# Exploring a minibinder for a Photorhabdus immunity protein

The target is an immunity 52 family protein from Photorhabdus, or possibly one domain of it.

Target sequence: MNYRRDRLGQTQIDFHISIEENEFQLSRLINFINFLISTHSAPYIMVENNAYRIKRKHIFPDRLSAGWMLYLPIEIDPILVPIAEEIISISDKNDKKGSLIITTKDIFDIENQEHINKANNIEICLRDLQILPLMTEL

Starting minibinder: RLIYRLYVFQRDYDPDGDLNTVTLRYDPAAGRLTATFENSRGRHENSGDGVDFVPLPSDDPNIQRYRATLR

The predicted pose of the binder on its target:
């Protein structure tokens, strides 16, 4: 089944990102995310370790997940998601402000239970605020 | 070396009814990544530095896949 037909009106870009631990700078990842957002109209972005969703570490199987970072094309007051380590306002190609929700400024590790717990709590918080979309809504 | 996944989802159609496409092009000689957003109303192009990437095979025409190394 083609993803577009099931989701109607959506395309996807899937990056397999290699990170060299000894050279990693969080700012470079954020700059790359900025670049992608500035070229898209109201995008959604999920950033995860290679297995966060596949190993079912996320809370809601049918929704987007927080993982390491989650971008939603809506403005979010950081006080509403206090568990997030940071929320960065980033504008898309049309100057619409969205929110990059960051679980941790460390390298995200699915074997680190504190990282997993934090990502899970962000997902629950966003769902309770009714701003965590279903994959079918994208 | 650690491997991560980054997924970008965007609606195919904007509120004005045109099909939206985004394509990525990397120039290794310049070290420059270019992204092009296009629909029938126009074309928008943006460029950035510091990302090497290589297209990967995809069986789904709605999914573009890449391997990238952040520097």
């Amino acid at each position: 089944m083609n993803y577009r037909r099931d989701r109607l009106g959506q395309t996807q870009i899937d990056f397999h990102i290699s990170i060299e631990e000894n050279e990693f700078q969080l700012s470079r990842l954020i700059n790359f995310i900025n670049f992608l957002i500035s070229t898209h109209s109201a995008p959604y972005i999920m950033v995860e370790n290679n297995a966060y969703r596949i190993k079912r570490k996320h809370i809601f199987p049918d929704r987007l997940s927080a993982g390491w970072m989650l971008y939603l094309p809506i403005e979010i007051d950081p006080i509403l998601v206090p568990i997030a380590e940071e929320i960065i306002s980033i504008s898309d190609k049309n100057d619409k402000k969205g929110s990059l929700i960051i679980t941790t400024k460390d390298i995200f590790d699915i074997e680190n239970q504190e990282h997993i717990n934090k990502a899970n709590n962000i997902e629950i918080c966003l769902r309770d605020l009714q701003i965590l979309p279903l994959m079918t809504e994208l | 070396r650690l491997i991560y996944r980054l997924y970008v989802f965007q609606r195919d159609y904007d509120p004005d009814g045109d099909l939206n496409t985004v394509t990525l092009r990397y120039d290794p000689a310049a070290g420059r990544l270019t992204a092009t957003f296009e629909n029938s109303r126009g074309r928008h192009e943006n460029s950035g530095d510091g990302v090497d990437f290589v297209p990967l095979p995809s069986d789904d025409p709605n999914i573009q896949r890449y391997r990238a190394t952040l520097r």

All structures and binding outcomes here are computed, and none is measured.

## Step 1. p.Leu6Tyr/p.Asn62Ile

With p.Leu6Tyr/p.Asn62Ile, predicted binding suffers badly, and no reliable complex emerges. Leu6, on the binder's first strand, normally nestles among target Phe15, Ile17, Phe32, Ile33, Leu36, Ile45 and Val47, while binder loop residue Asn62 bonds through its backbone to target Gln12. Tyrosine may overfill that hydrophobic pocket, but the swaps cannot be judged separately. The starting design remains the parent, the best design so far.

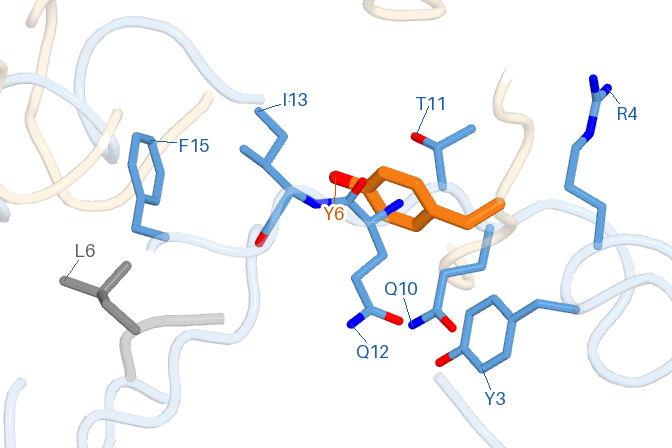
The p.Leu6Tyr swap overlaid on the parent's pose near target Ile13 and Phe15, with the old side chain gray, the new one orange and target residues blue. The close-ups each come from a single predicted structure, whose polar contacts are dashed; the text goes by what most predictions agree on, which may be fewer bonds.

## Step 2. p.Gln10Val

Once p.Gln10Val is introduced, the predicted interaction weakens sharply, leaving no trustworthy pose. The parent's Gln10, also on the first strand, rests against target His40 and Ser41 and hydrogen-bonds to the Ser41 backbone. Valine's side chain cannot make that bond, a plausible cause of the loss.

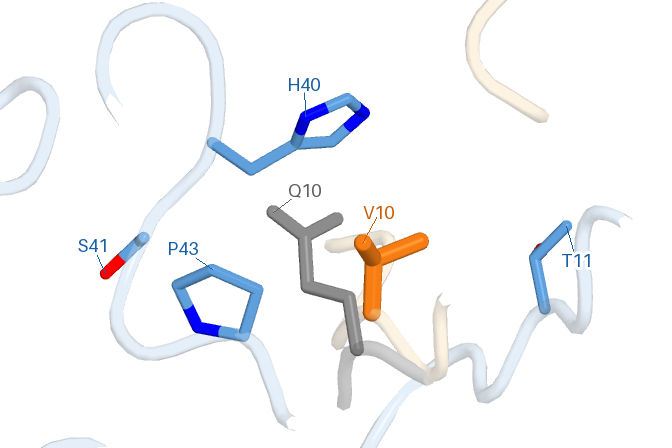
The p.Gln10Val swap with target Thr11, His40 and Ser41.

## Step 3. p.Leu70Phe

Variant p.Leu70Phe behaves in the model much like the parent, which is retained. On the binder's sixth strand, phenylalanine keeps leucine's contacts with target Ile17, Leu29 and Phe32 and adds Phe24 and Arg28. Meanwhile binder Val51 loses target Phe32, so the gains may be offset.

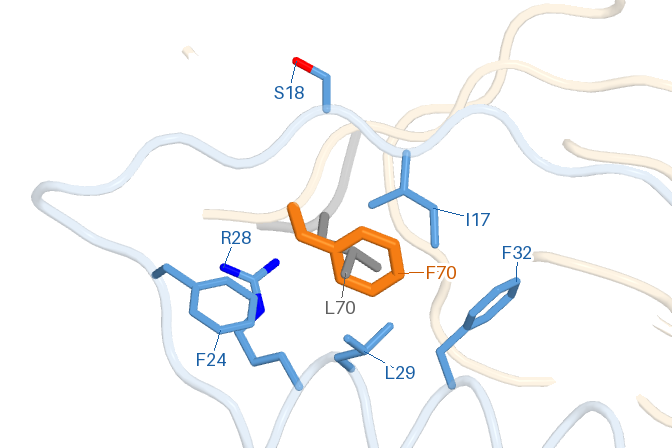
The p.Leu70Phe swap with target Ile17, Phe24, Arg28, Leu29 and Phe32.

## Step 4. p.Leu6Phe

For p.Leu6Phe, computed binding is far weaker than the parent's, with no dependable docking arrangement. This time position 6 changes alone, and the replacement is fully hydrophobic. The target pocket that holds leucine probably cannot accommodate an aromatic ring, which would also fit step 1.

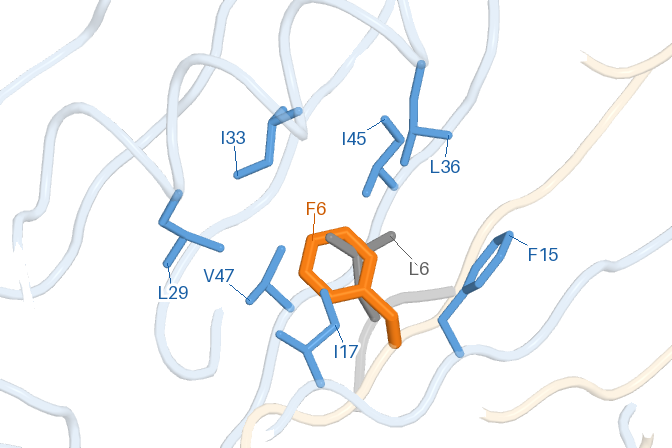
The p.Leu6Phe swap with target Phe15, Ile17, Leu36, Ile45 and Val47.

## Step 5. p.Phe9Asn

Here's the takeaway for p.Phe9Asn: predicted binding deteriorates severely, and the binder cannot be placed with confidence. Its first-strand Phe9 normally lies against target Gln10, Gln12, Tyr44, Met46, Met135 and Leu138. Small, polar asparagine presumably cannot cover this largely nonpolar patch.

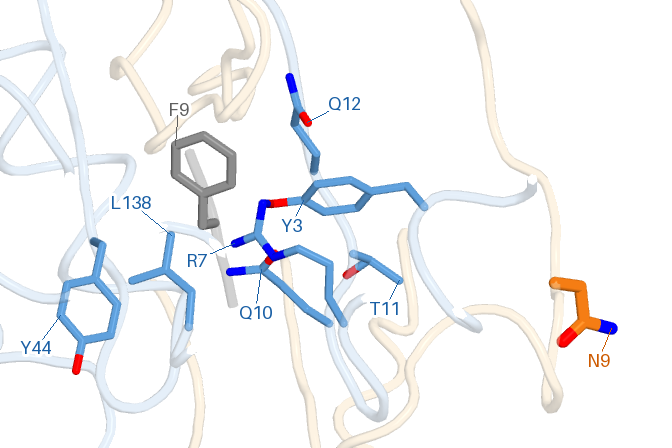
The p.Phe9Asn swap overlaid on the parent's pose near target Gln12, Tyr44 and Leu138.

## Step 6. p.Gln64Arg

With p.Gln64Arg, predicted binding improves, giving a new parent. This sixth-strand position keeps its backbone bonds to target Gln12 and Asp14 but loses packing against Ile13. Binder Val8 gains target Phe15 and binder Arg65 packs against target Asp14, while binder Arg1 loses a salt bridge. These shifts do not clearly explain the gain.

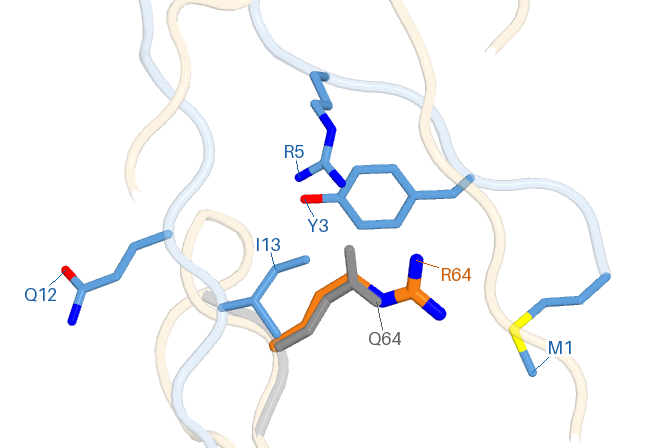
The p.Gln64Arg swap with target Gln12 and Ile13.

## Step 7. p.Gln10Phe

Once p.Gln10Phe is introduced, the modelled interaction weakens greatly. The ring touches target Thr11, Ile13 and His40, but glutamine's hydrogen bond and packing with target Ser41 disappear. Binder Asp12 also loses packing against target Gly9 and Gln10. Extra bulk seems a poor substitute for the polar contact.

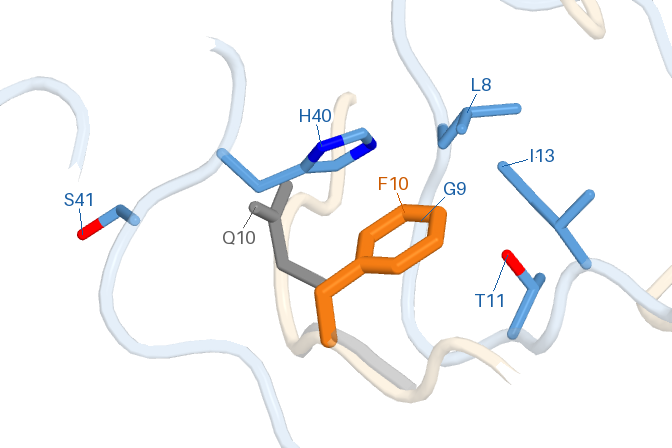
The p.Gln10Phe swap with target Thr11, Ile13, His40 and Ser41.

## Step 8. p.Gln10Tyr/p.Val22Leu

Variant p.Gln10Tyr/p.Val22Leu is predicted to be a badly compromised binder. Tyrosine makes the same contacts as phenylalanine, and its hydroxyl does not restore the bond to target Ser41. Leu22, on the binder's second strand, touches target His40 just as valine does. Position 10 is the likelier culprit, although neither swap is tested alone.

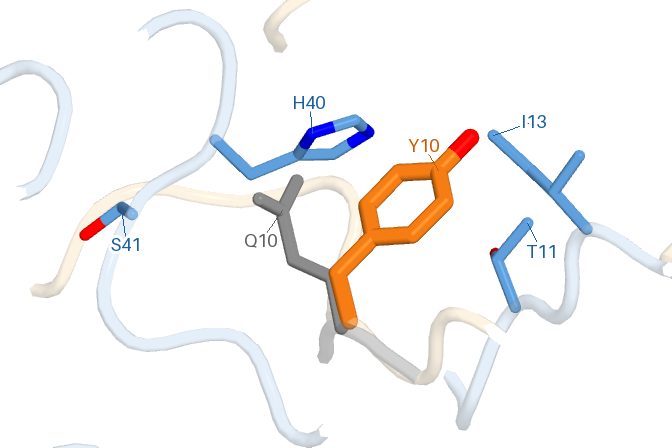
The p.Gln10Tyr swap with target Thr11, Ile13, His40 and Ser41.

## Step 9. p.Tyr7Ile

For p.Tyr7Ile, computed binding is on par with the parent's, and the swap is not kept. Isoleucine gives up packing against target Met46 and Glu48, keeps Asp14 and picks up Gln12. The first strand's backbone bond to target Met46 survives and may matter more than the ring.

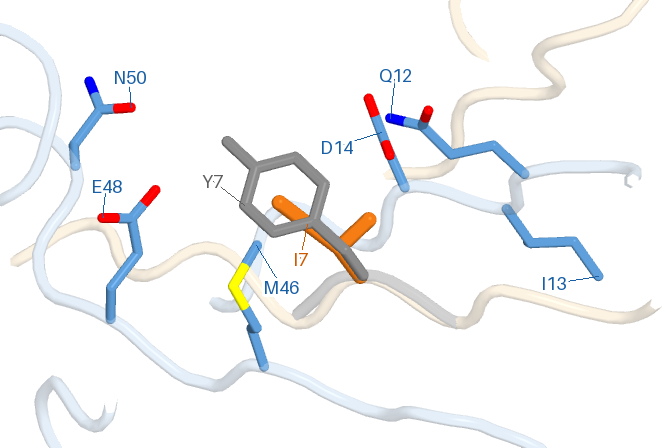
The p.Tyr7Ile swap with target Gln12, Asp14, Met46 and Glu48.

## Step 10. p.Arg11Pro

Here's the takeaway for p.Arg11Pro: predicted binding deteriorates steeply, with no credible complex. At the end of the binder's first strand, Arg11 hydrogen-bonds to the backbones of target Glu137 and Leu138 and leans on Leu138. Proline cannot donate hydrogen bonds, and this particular parent may depend on them.

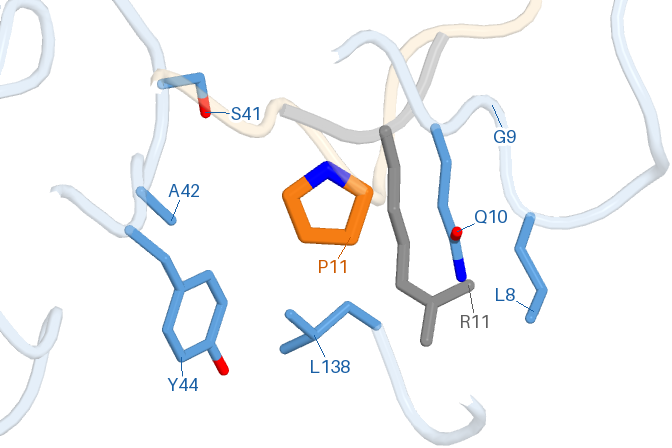
The p.Arg11Pro swap with target Gly9, Gln10 and Leu138.

## Step 11. p.Ala68Val

With p.Ala68Val, predicted binding improves, and the variant becomes the parent. Alanine offers only backbone bonds from the sixth strand to target His16 and Ser18. Valine keeps these and reaches target Phe15, Ile17 and Phe32. Its branched side chain suits a strand and probably fills spare hydrophobic space, although binder Val51 and Phe53 lose contact with those phenylalanines.

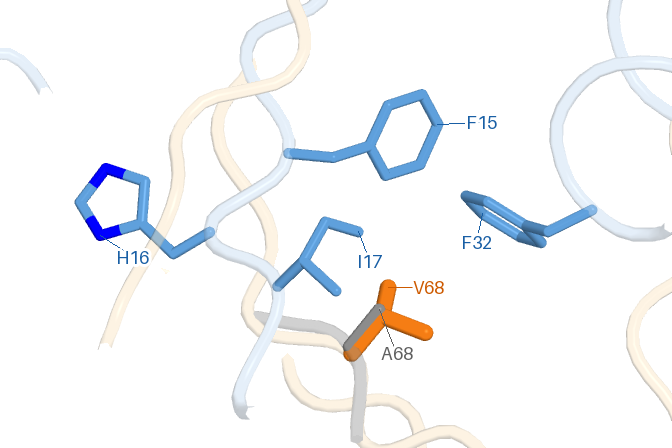
The p.Ala68Val swap with target Phe15, Ile17 and Phe32.

## Step 12. p.Arg11Pro

Once p.Arg11Pro is introduced into the new parent, the predicted interaction persists essentially unaltered, and arginine stays. Here binder Arg11 only grazes target Glu137 and Leu138, and proline merely brushes the region around target Gln10 and Ser41. Compared with step 10, there appears to be little to lose: a swap's cost can depend on its background.

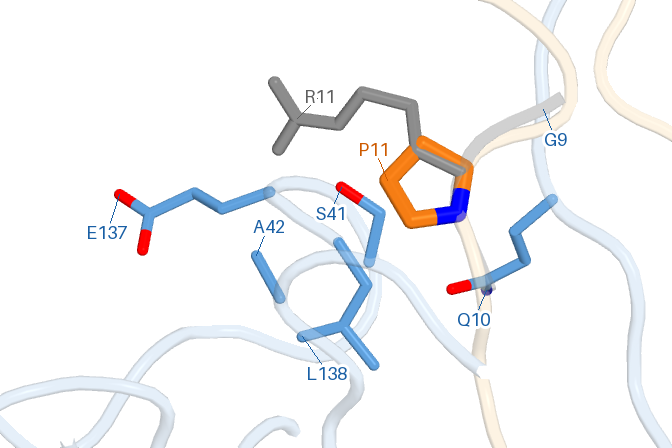
The p.Arg11Pro swap with target Gln10, Ser41, Glu137 and Leu138.

## Step 13. p.Tyr66Phe

Variant p.Tyr66Phe behaves in the model as a weaker binder and is dropped. The sixth-strand ring still meets target Ile13 and Phe15, adds Met1, and keeps its backbone bonds to Asp14 and His16. The contacts do not reveal why removing the hydroxyl hurts.

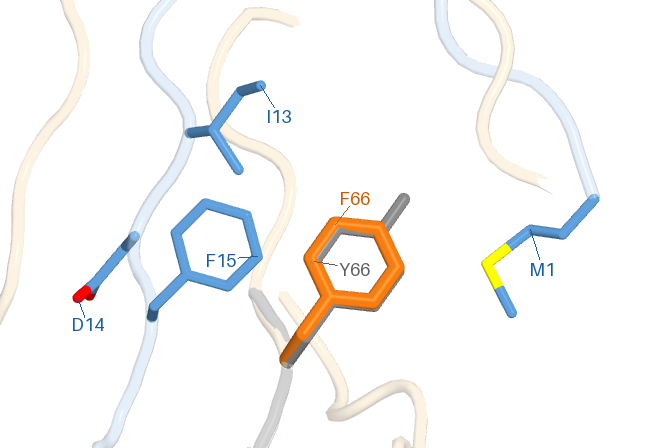
The p.Tyr66Phe swap with target Met1, Ile13 and Phe15.

## Step 14. p.Gly48Ile/p.Arg67Glu

For p.Gly48Ile/p.Arg67Glu, computed binding is stronger than the parent's, and both swaps are carried forward. On the binder's fourth strand, glycine hardly reaches target Phe35, whereas isoleucine packs against both Phe32 and Phe35. Sixth-strand position 67 only skims target His16 with either side chain. Covering the aromatic patch is an appealing explanation, but the charge reversal could also contribute.

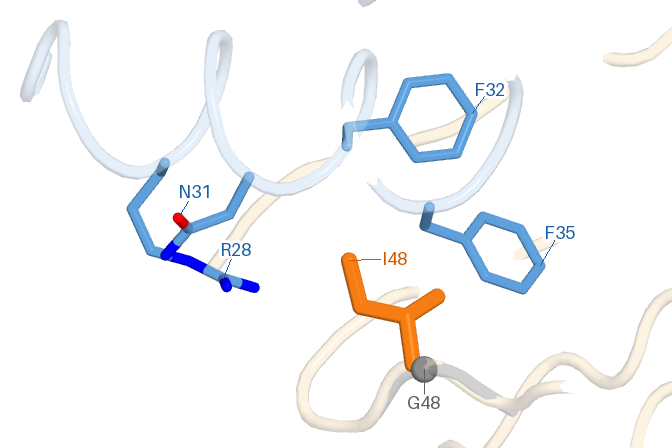
The p.Gly48Ile swap with target Phe32 and Phe35.

## Step 15. p.Val8Ile

Here's the takeaway for p.Val8Ile: predicted binding holds steady, so valine stays. This first-strand position already touches target Phe15, His40 and Ile45, and isoleucine adds Ile13 and Pro43. There seems to be room for the extra carbon but little reward.

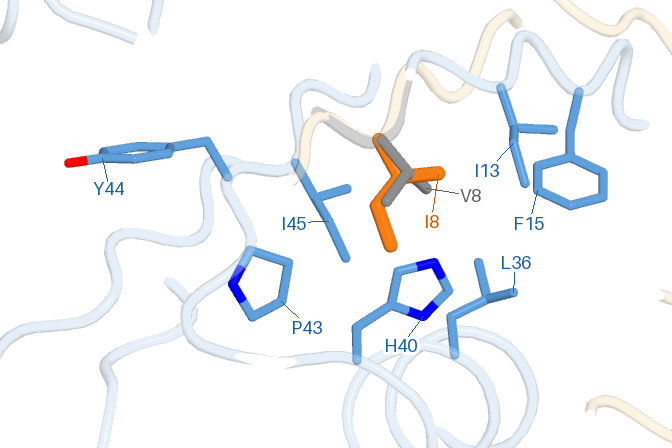
The p.Val8Ile swap with target Ile13, Phe15, His40, Pro43 and Ile45.

## Step 16. p.Arg5Lys/p.Arg71Glu

With p.Arg5Lys/p.Arg71Glu, predicted binding is about the same, and the parent stands. First-strand Lys5 loses arginine's salt bridge to target Asp14 and hydrogen bond to His16, but still bonds to Glu48 and Asn50. The binder's last residue holds target Arg28 through its backbone either way. Neither arginine looks essential, though opposing effects could cancel.

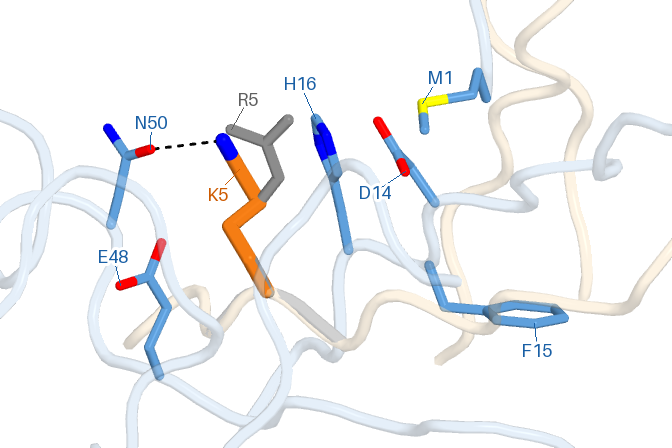
The p.Arg5Lys swap with target Asp14, His16, Glu48 and Asn50.

## Step 17. p.Leu33Phe

Once p.Leu33Phe is introduced, the modelled interaction weakens substantially. Both side chains contact target Phe35 from the binder's third strand. Elsewhere, binder Gly50 loses its bond to target Arg28 and binder Ile3 loses target His16. The ring may disturb the binder's seating, but the contacts explain so large a drop only poorly.

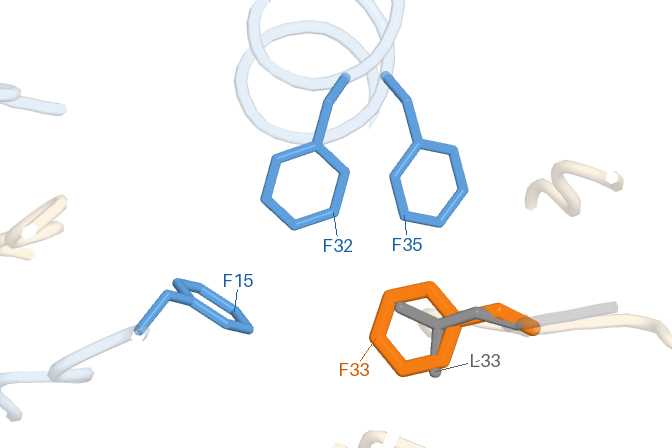
The p.Leu33Phe swap with target Phe15, Phe32 and Phe35.

## Step 18. p.Ile48Glu

Variant p.Ile48Glu is predicted to be roughly equivalent to the parent and is not adopted. Glutamate still lies against target Phe32 and Phe35 and adds a salt bridge to Arg28. That pairing may compensate for placing a charge beside a nonpolar surface.

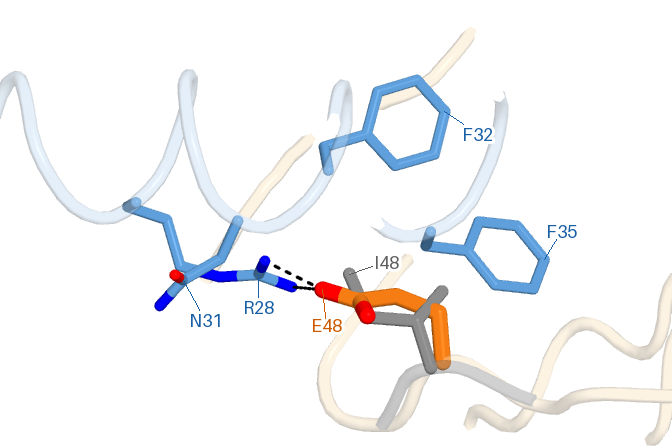
The p.Ile48Glu swap with target Arg28, Phe32 and Phe35.

## Step 19. p.Glu67Gln

For p.Glu67Gln, computed binding is on par with the parent's, so glutamate remains. Both side chains make only glancing contact near target His16. A negative charge appears unnecessary here, although removing arginine in step 14 may still have helped.

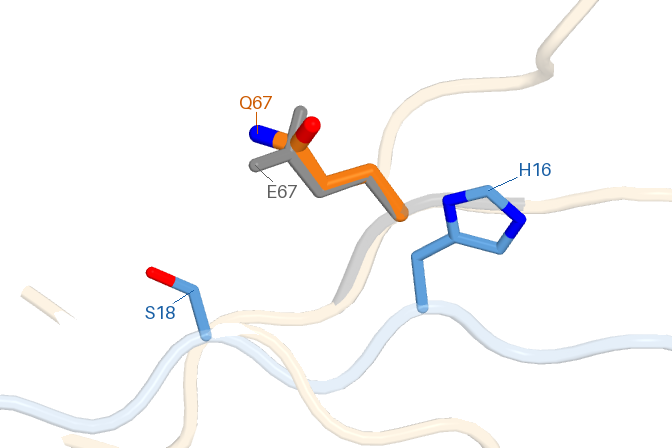
The p.Glu67Gln swap with target His16 and Ser18.

## The final design

The best design comes from step 14 and carries p.Gly48Ile/p.Gln64Arg/p.Arg67Glu/p.Ala68Val. It is predicted to bind far better than the starting design, with a confidently modelled interface.

Final sequence: RLIYRLYVFQRDYDPDGDLNTVTLRYDPAAGRLTATFENSRGRHENSIDGVDFVPLPSDDPNIRRYEVTLR

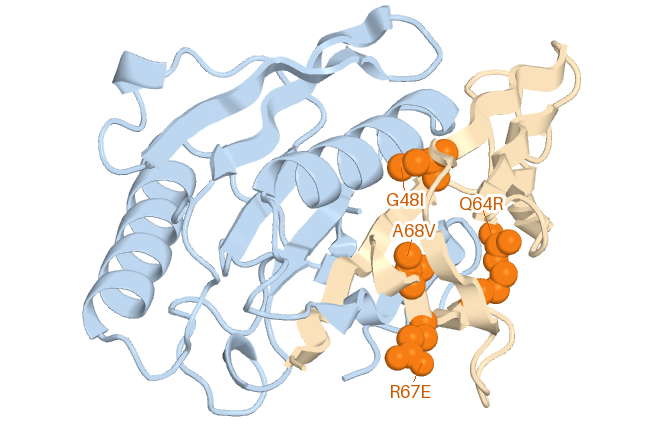
The final complex, with the target pale blue, the binder pale orange and the changed side chains as orange spheres.

## What this target wants

The predictions favor a binder whose first and sixth strands pair with the target's backbone between Thr11 and Ile19, with the first also pairing along Tyr44 to Glu48. On that framework, they favor leucine at binder position 6 for the hydrophobic pocket, phenylalanine at 9 for the patch around target Tyr44, and glutamine at 10 to reach the target's Ser41 backbone.

They also favor valine over alanine at binder position 68, arginine over glutamine at 64, and tyrosine over phenylalanine at 66. A side chain at 48 that covers target Phe32 and Phe35 looks useful, though its benefit is not isolated. Binder positions 7, 8, 67 and 70 tolerate the alternatives tried, as do 5 and 71 when changed together.

The predictions argue against aromatic rings at binder positions 6, 10 and 33, valine at 10, and a small polar residue at 9. Proline at 11 is risky when the arginine it replaces is bonded to the target.